The binder covered a patch of an Ig-like C2-type domain of human sialoadhesin where neighbouring strands present glycine, valine and isoleucine, forming a small hydrophobic floor with a largely acidic rim.

Target sequence: PRHVTLTTLMDTGPGRLGLLLCRVDSDPPAQLRLLHGDRLVASTLQGVGGPEGSSPRLHVAVAPNTLRLEIHGAMLEDEGVYICEASNTLGQASASADFD

Starting minibinder, 89 residues: SLSPAIKARVRRFVRRKLRRMIREVHERSPDESMRRLRALVNFFVRVHGGSPAAAEIRARFDAFVAEHGGRFDDPEEVRALMRELLAVA

Predicted complex (target, then binder):
């Protein structure tokens, strides 16, 4: 995996929609994992993932080398540092971004 | 477990957020400022749990809340707490 990017955006409209988009340049395609600090919130394997990932506010879309998370009704507890980790049989890479 | 680089980035995020909240303390009610501070403290403690800083930040925040019975009406006291936490973070 190379050139992992994590883009974050908060729409301050009535729905308070947060968007987190992770992309990577990888062949073979990479598995992507998105963490909020220490907690897994989404992955290409499980969609909305981890012990805290089953929330109706979180919507995940998966495509090759792409993981998109929408946070509907974003709350103060959703703010912080997010990390996208990319891995395949040939290696791993990551990127982080602030979401506030 | 998280890498030291990620823990350092979280520390920088928390410190930057605290500095902004201190500057803007009068832009919100003290109750709203404390709700925002609680979320930030919880995130820091979750990531830096086990460290002396996290333990002290949790203790100072909880003591302040208990001292005020969970209700806050003085923005300067909230600012003082924020400065205290920034010094420890």
């Amino acid at each position: 995996p190379r050139h992992v990017t994590l883009t974050t955006l908060m729409d301050t409209g009535p729905g308070r929609l947060g968007l987190l988009l992770c992309r990577v340049d990888s062949d073979p395609p990479a598995q992507l994992r998105l963490l909020h600090g220490d907690r897994l919130v989404a992955s290409t394997l499980q969609g909305v993932g981890g012990p805290e990932g089953s929330s109706p506010r979180l919507h995940v879309a998966v495509a090759p080398n792409t993981l998109r998370l929408e946070i509907h009704g974003a709350m103060l507890e959703d703010e912080g540092v997010y990390i996208c980790e990319a891995s395949n049989t040939l290696g791993q890479a990551s990127a982080s971004a602030d979401f506030d | 477990s998280l890498s030291p680089a990620i823990k350092a980035r979280v520390r920088r995020f928390v410190r930057r957020k605290l500095r902004r909240m201190i500057r803007e303390v009068h832009e919100r009610s003290p109750d709203e400022s404390m709700r925002r501070l609680r979320a930030l403290v919880n995130f820091f403690v979750r990531v830096h749990g086990g460290s002396p800083a996290a333990a002290e930040i949790r203790a100072r925040f909880d003591a302040f809340v208990a001292e005020h019975g969970g209700r806050f009406d003085d923005p300067e006291e909230v600012r003082a707490l924020m400065r205290e936490l920034l010094a420890v973070a």

Two binder helices lay across this patch. From helix 1, I6, R9, V10 and F13 covered the strands around target V81, while R16 and K17 paired with target D98 and E79. From helix 2, R36 and A39 rested on target L76, F43 lay beside target G80, and R46 reached the target's H36 to R39 turn, which binder L2 also touched. All structures here were predicted, and every effect on binding is a computed judgement of the modelled interface, not a measurement.

## Trial 1: R9I

The R9I variant was judged likely to bind less avidly than the starting design. Arginine had lain against target V81 and S96, hydrogen bonded to S96 and formed a salt bridge with D98. Isoleucine kept only the V81 contact, suggesting that hydrophobic packing could not replace the polar links.

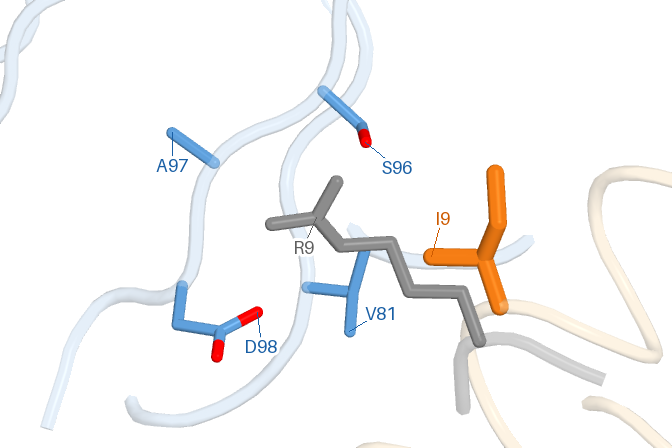
R9I beside target V81, S96, A97 and D98, with the old side chain gray, the new one orange and target residues blue. Only one of the repeated predictions is pictured each time, with dashes for its possible hydrogen bonds; the text counts only contacts that most of the models share.

## Trial 2: F43N

With F43N, predicted binding moved downward. The ring had covered target H36, G37, G80 and V81, whereas asparagine offered a hydrogen bond to the E79 backbone. Binder F13 also shifted from target V81 toward E79, and binder R46 lost a hydrogen bond to target H36. The new bond apparently did not repay the lost packing.

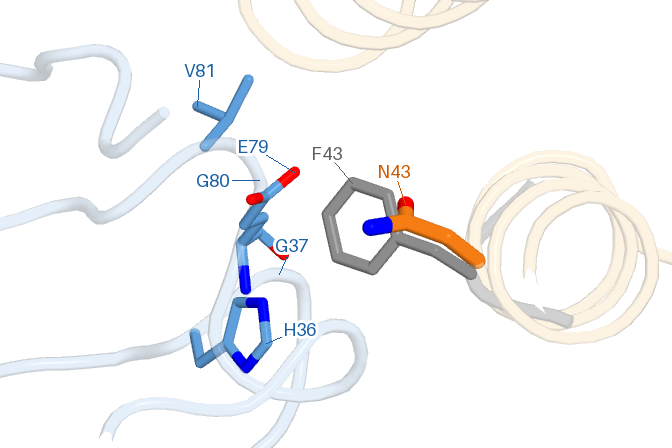
F43N beside target H36, G37, E79, G80 and V81.

## Trial 3: V14F and R36Q

In silico, V14F with R36Q raised affinity, and both substitutions were carried forward. Binder position 14, in helix 1, had no steady target contact before or after, and Q36 rested on target L76 as the arginine had. The contacts did not explain the gain, and neither substitution could be credited alone.

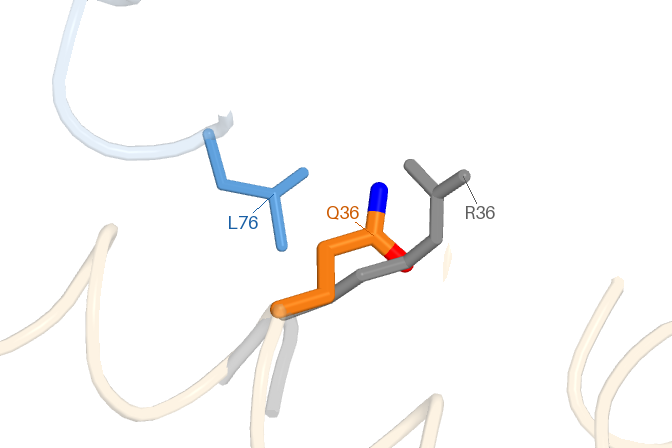
R36Q beside target L76.

## Trial 4: R46G

Predicted affinity after R46G was greatly diminished relative to the best design so far. Arginine had hydrogen bonded to target H36, lain along D38 and R39, and paired with the D38 carboxylate. The variant could not be placed reliably on the target. Glycine removes the side chain and tends to weaken helices, and either effect may have contributed.

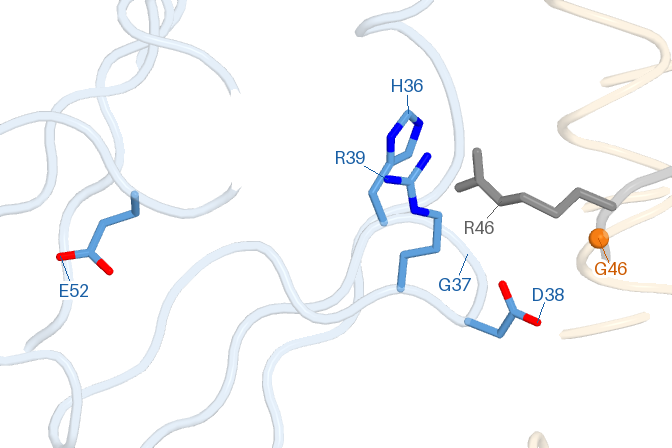
R46G beside target H36, G37, D38 and R39.

## Trial 5: F13H and F43S

The variant carrying F13H and F43S was expected to bind far less avidly. Both phenylalanines had met target G80 and V81, and without them no dependable binding arrangement emerged. Two polar replacements probably dismantled the hydrophobic centre of the interface, although their shares could not be separated.

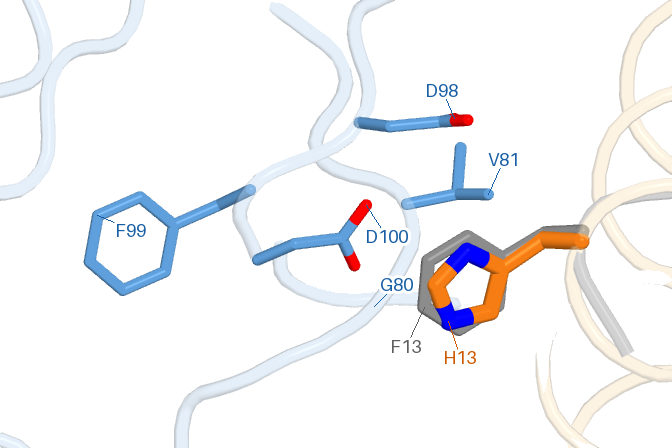
F13H beside target G80, V81, D98 and D100.

## Trial 6: F13T

For F13T, the computed direction of binding was steeply downward. Phenylalanine had spanned target G80, V81, D98 and D100, and this substitution alone left the binder's placement uncertain. A surface glycine exposes backbone on which a ring can lie, and the short, branched threonine presumably could not cover it.

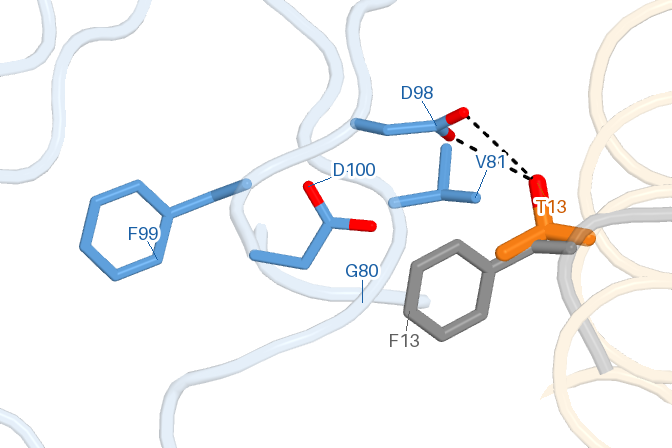
F13T beside target G80, V81, D98 and D100.

## Trial 7: V47T

In the model, V47T raised affinity, and it joined V14F and R36Q in the best design so far. Valine and threonine, similar in shape, both only grazed target G37 and D38 from helix 2, and binder R46 lost a hydrogen bond to target H36. A hydroxyl may suit this polar edge, but the contacts gave no clear reason for the gain.

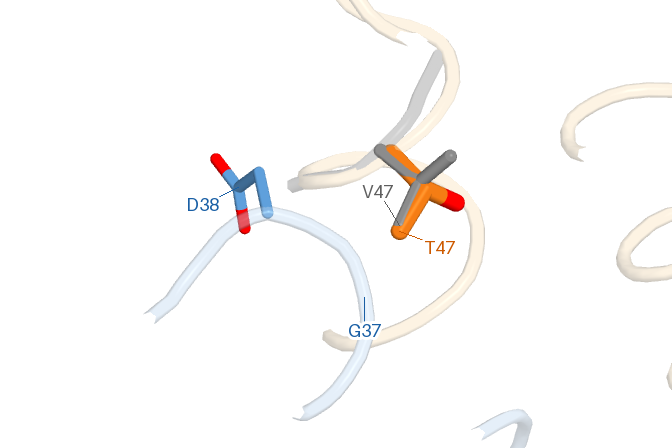
V47T beside target G37 and D38.

## Trial 8: R9Q and R16H

R9Q with R16H left predicted affinity much diminished. Q9 touched target V81 and hydrogen bonded to S96 and D98, but lacked the arginine's salt bridge, its bond to the S96 backbone and its packing against S96 and A97. H16 lost the salt bridges that R16 by then made to target D98 and D100.

New contacts from binder K17 to target D100 and binder A39 to target E77 evidently did not compensate. Removing two positive charges opposite the acidic rim was a plausible cause, though neither substitution was isolated.

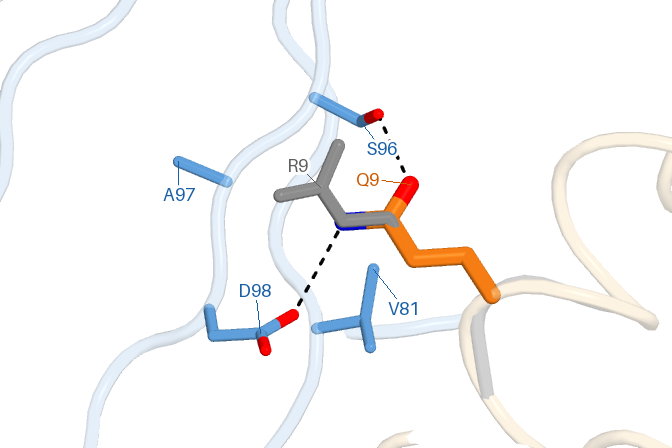
R9Q beside target V81, S96, A97 and D98.

## Trial 9: L2F and A39I

The variant with L2F and A39I was predicted to bind much less avidly. Binder L2, in a loop, had touched target G37 and D38, and binder A39 had sat against target L76. With both enlarged, the model found no convincing complex. Crowding at either site was possible but was not demonstrated.

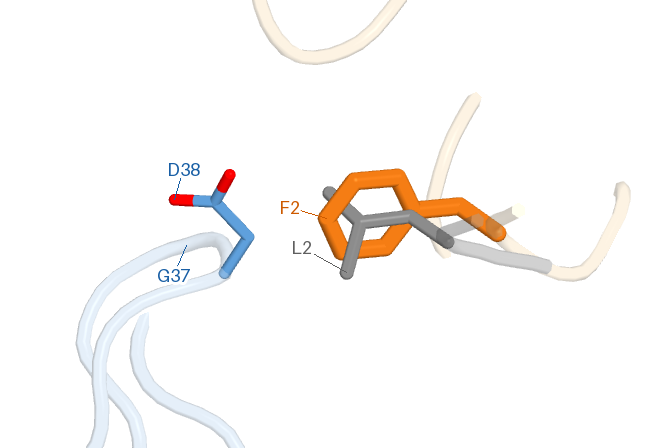
L2F beside target G37 and D38.

## Trial 10: F13Q

F13Q sent predicted binding sharply downward. Where the ring had reached target E79, G80, V81, D98 and D100, glutamine touched only G80. Binder R9 also lost its hold on target A97 and the S96 backbone, although binder K17 gained a salt bridge to target D100. As with threonine, the likely deficit was the missing aromatic face.

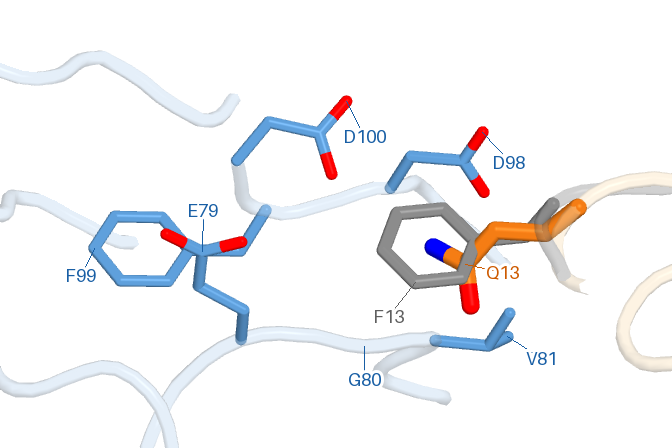
F13Q beside target E79, G80, V81, D98 and D100.

## Trial 11: F13L and R16P

In silico, F13L with R16P lowered affinity severely. The broad packing of binder F13 and the salt bridges from R16 to target D98 and D100 gave way to a complex too uncertain to interpret. Proline may have distorted helix 1 as well as removing a charge, so the trial did not establish whether leucine alone could replace the ring.

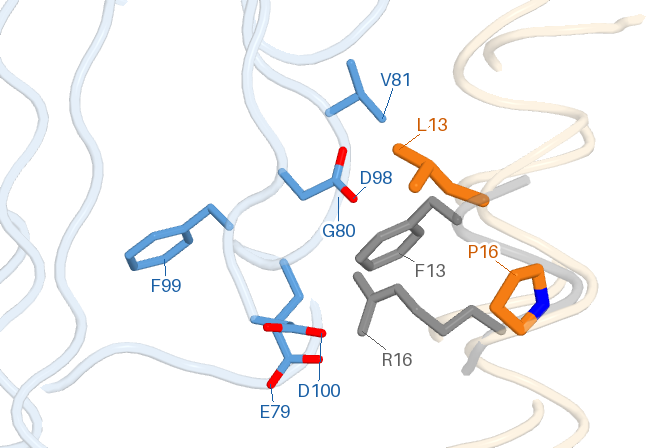
F13L and R16P, laid onto the earlier design's pose, beside target E79, G80, V81, D98 and D100.

## Trial 12: R9E

Modelled affinity after R9E was greatly reduced. Glutamate kept a hydrogen bond to target S96 but gave up the packing against V81, S96 and A97, the backbone bond and the D98 salt bridge. It also put a negative charge near target D98, probably adding repulsion to those losses.

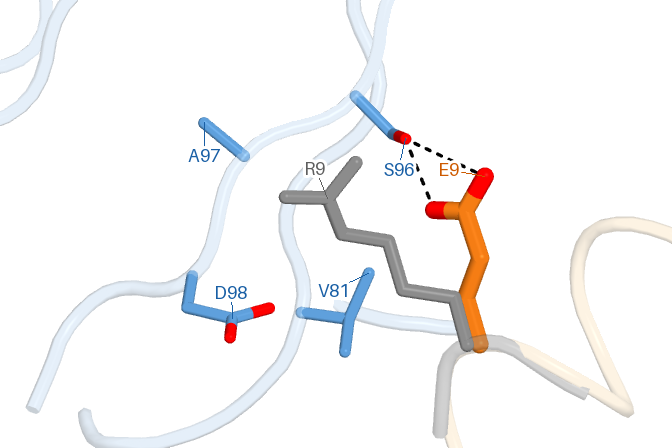
R9E beside target V81, S96, A97 and D98.

## Trial 13: L2R and F13T

The variant combining L2R and F13T was expected to bind far less avidly. Binder L2 had rested on the target's G37 turn and F13 on the surface around G80, and the variant had no trustworthy placement. F13T had already done similar damage alone, so little could be inferred about L2R except that it offered no rescue.

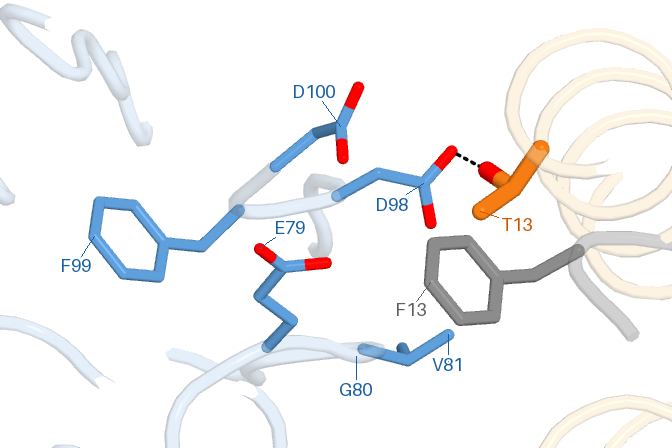
F13T beside target E79, G80, V81, D98 and D100.

## Trial 14: R9I

When R9I was tried on the design carrying V14F, R36Q and V47T, predicted binding fell steeply. Isoleucine again touched only target V81. The penalty exceeded that of trial 1, perhaps because the arginine now had more to lose, having also reached target A97 and the S96 backbone.

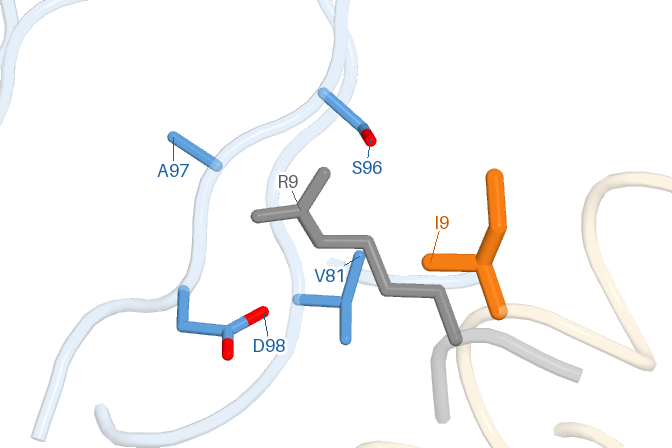
R9I beside target V81, S96, A97 and D98.

## Trial 15: F43Y and R46A

By computation, F43Y with R46A lowered affinity greatly. Tyrosine stayed against target H36 and G80 and hydrogen bonded to the V81 backbone, but no longer packed against G37 or V81. Alanine merely brushed target D38, forfeiting the arginine's salt bridge and its bond to the H36 backbone.

Elsewhere, binder K17 and R20 paired with target D100 and binder A39 met target E77, while F13 lost target V81 and R9 lost the S96 backbone. In light of R46G, the missing arginine was a plausible cause, but tyrosine may also have disturbed the centre.

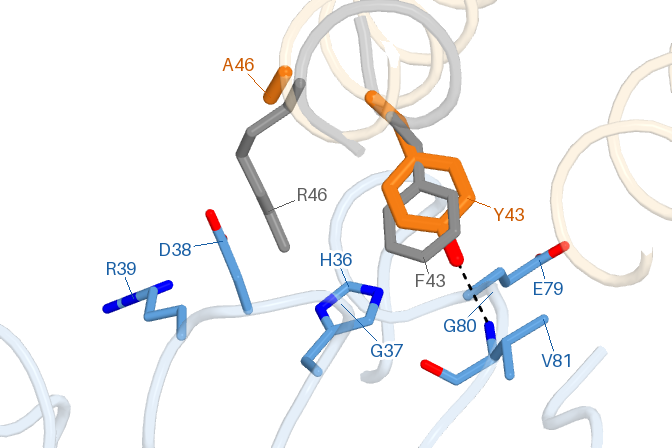
F43Y and R46A beside target H36, G37, D38, R39, G80 and V81.

## Trial 16: I6L and A53R

I6L with A53R left predicted affinity diminished. Leucine met target I83 as isoleucine had, and binder position 53, in helix 3, made no lasting target contact in either form. Binder R9 lost its contact with target A97, a small change that did not clearly explain the result or implicate either substitution.

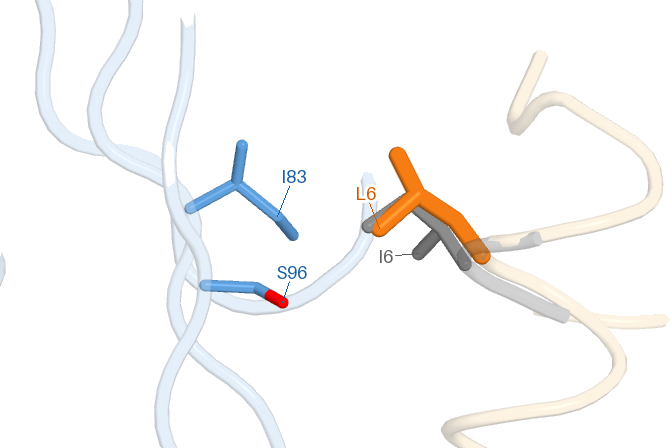
I6L beside target I83 and S96.

## Trial 17: R9H

The R9H variant was predicted to bind more avidly and became the best design so far. Histidine kept the packing against target V81, S96 and A97 and hydrogen bonded to both S96 and D98, while binder K17 gained a salt bridge to target D100.

A salt bridge from position 9 thus appeared dispensable. Histidine, like arginine, combined broad packing with polar links to both target residues, a combination that isoleucine, glutamate and glutamine had each supplied only in part.

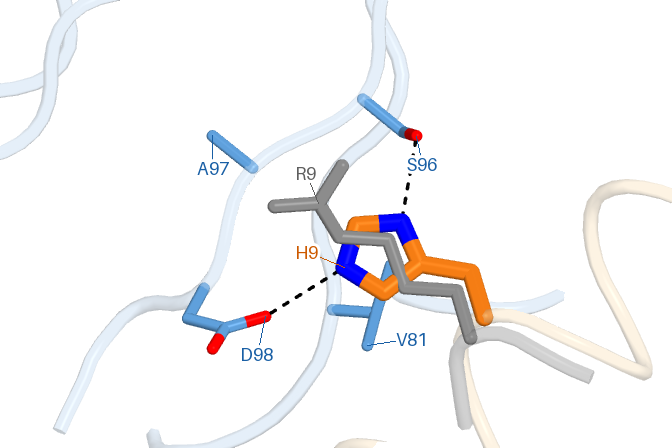
R9H beside target V81, S96, A97 and D98.

## Trial 18: L2H

With L2H, computed binding moved downward. Histidine preserved the leucine's contacts with target G37 and D38 and added hydrogen bonds to their backbone, so the contacts alone did not explain the decline. At an exposed edge, such bonds may do little more than replace bonds to water.

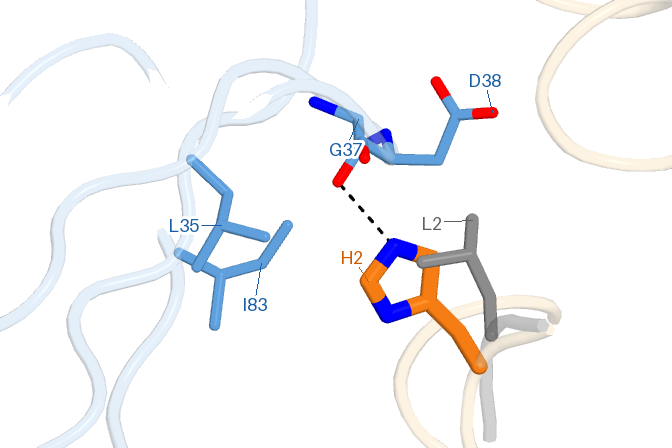
L2H beside target L35, G37, D38 and I83.

## The resulting design

The best design overall carried R9H, V14F, R36Q and V47T. Its interface was modelled with confidence, and it was predicted to bind far better than the starting design.

Final sequence: SLSPAIKAHVRRFFRRKLRRMIREVHERSPDESMRQLRALVNFFVRTHGGSPAAAEIRARFDAFVAEHGGRFDDPEEVRALMRELLAVA

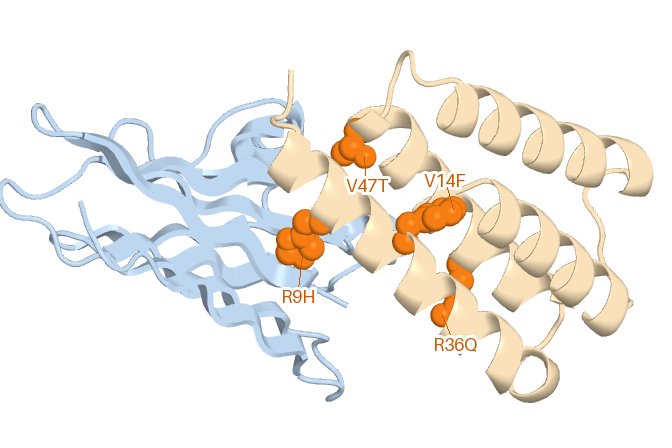
The whole final complex, with the target pale blue, the binder pale orange and the side chains changed by R9H, V14F, R36Q and V47T as orange spheres.

## What the target asked of a binder

The predictions favored phenylalanines at binder positions 13 and 43, together covering target G80 and V81. Around that centre they favored R46 against target H36 and D38, and a side chain at position 9 that both packed along the strands and engaged target S96 and D98, with histidine the best of those tried. Binder R16 and K17 complemented the acidic rim, although neither was tested alone. At the margins, the predictions preferred leucine to histidine at position 2, threonine to valine at 47, and F14 with Q36 as a pair, for reasons the contacts left open.

They disfavored smaller polar residues in place of either ring, removal of the R46 side chain, and an acidic or purely aliphatic residue at position 9. Added hydrogen bonds or peripheral salt bridges did not improve predicted binding in any trial where central packing was lost.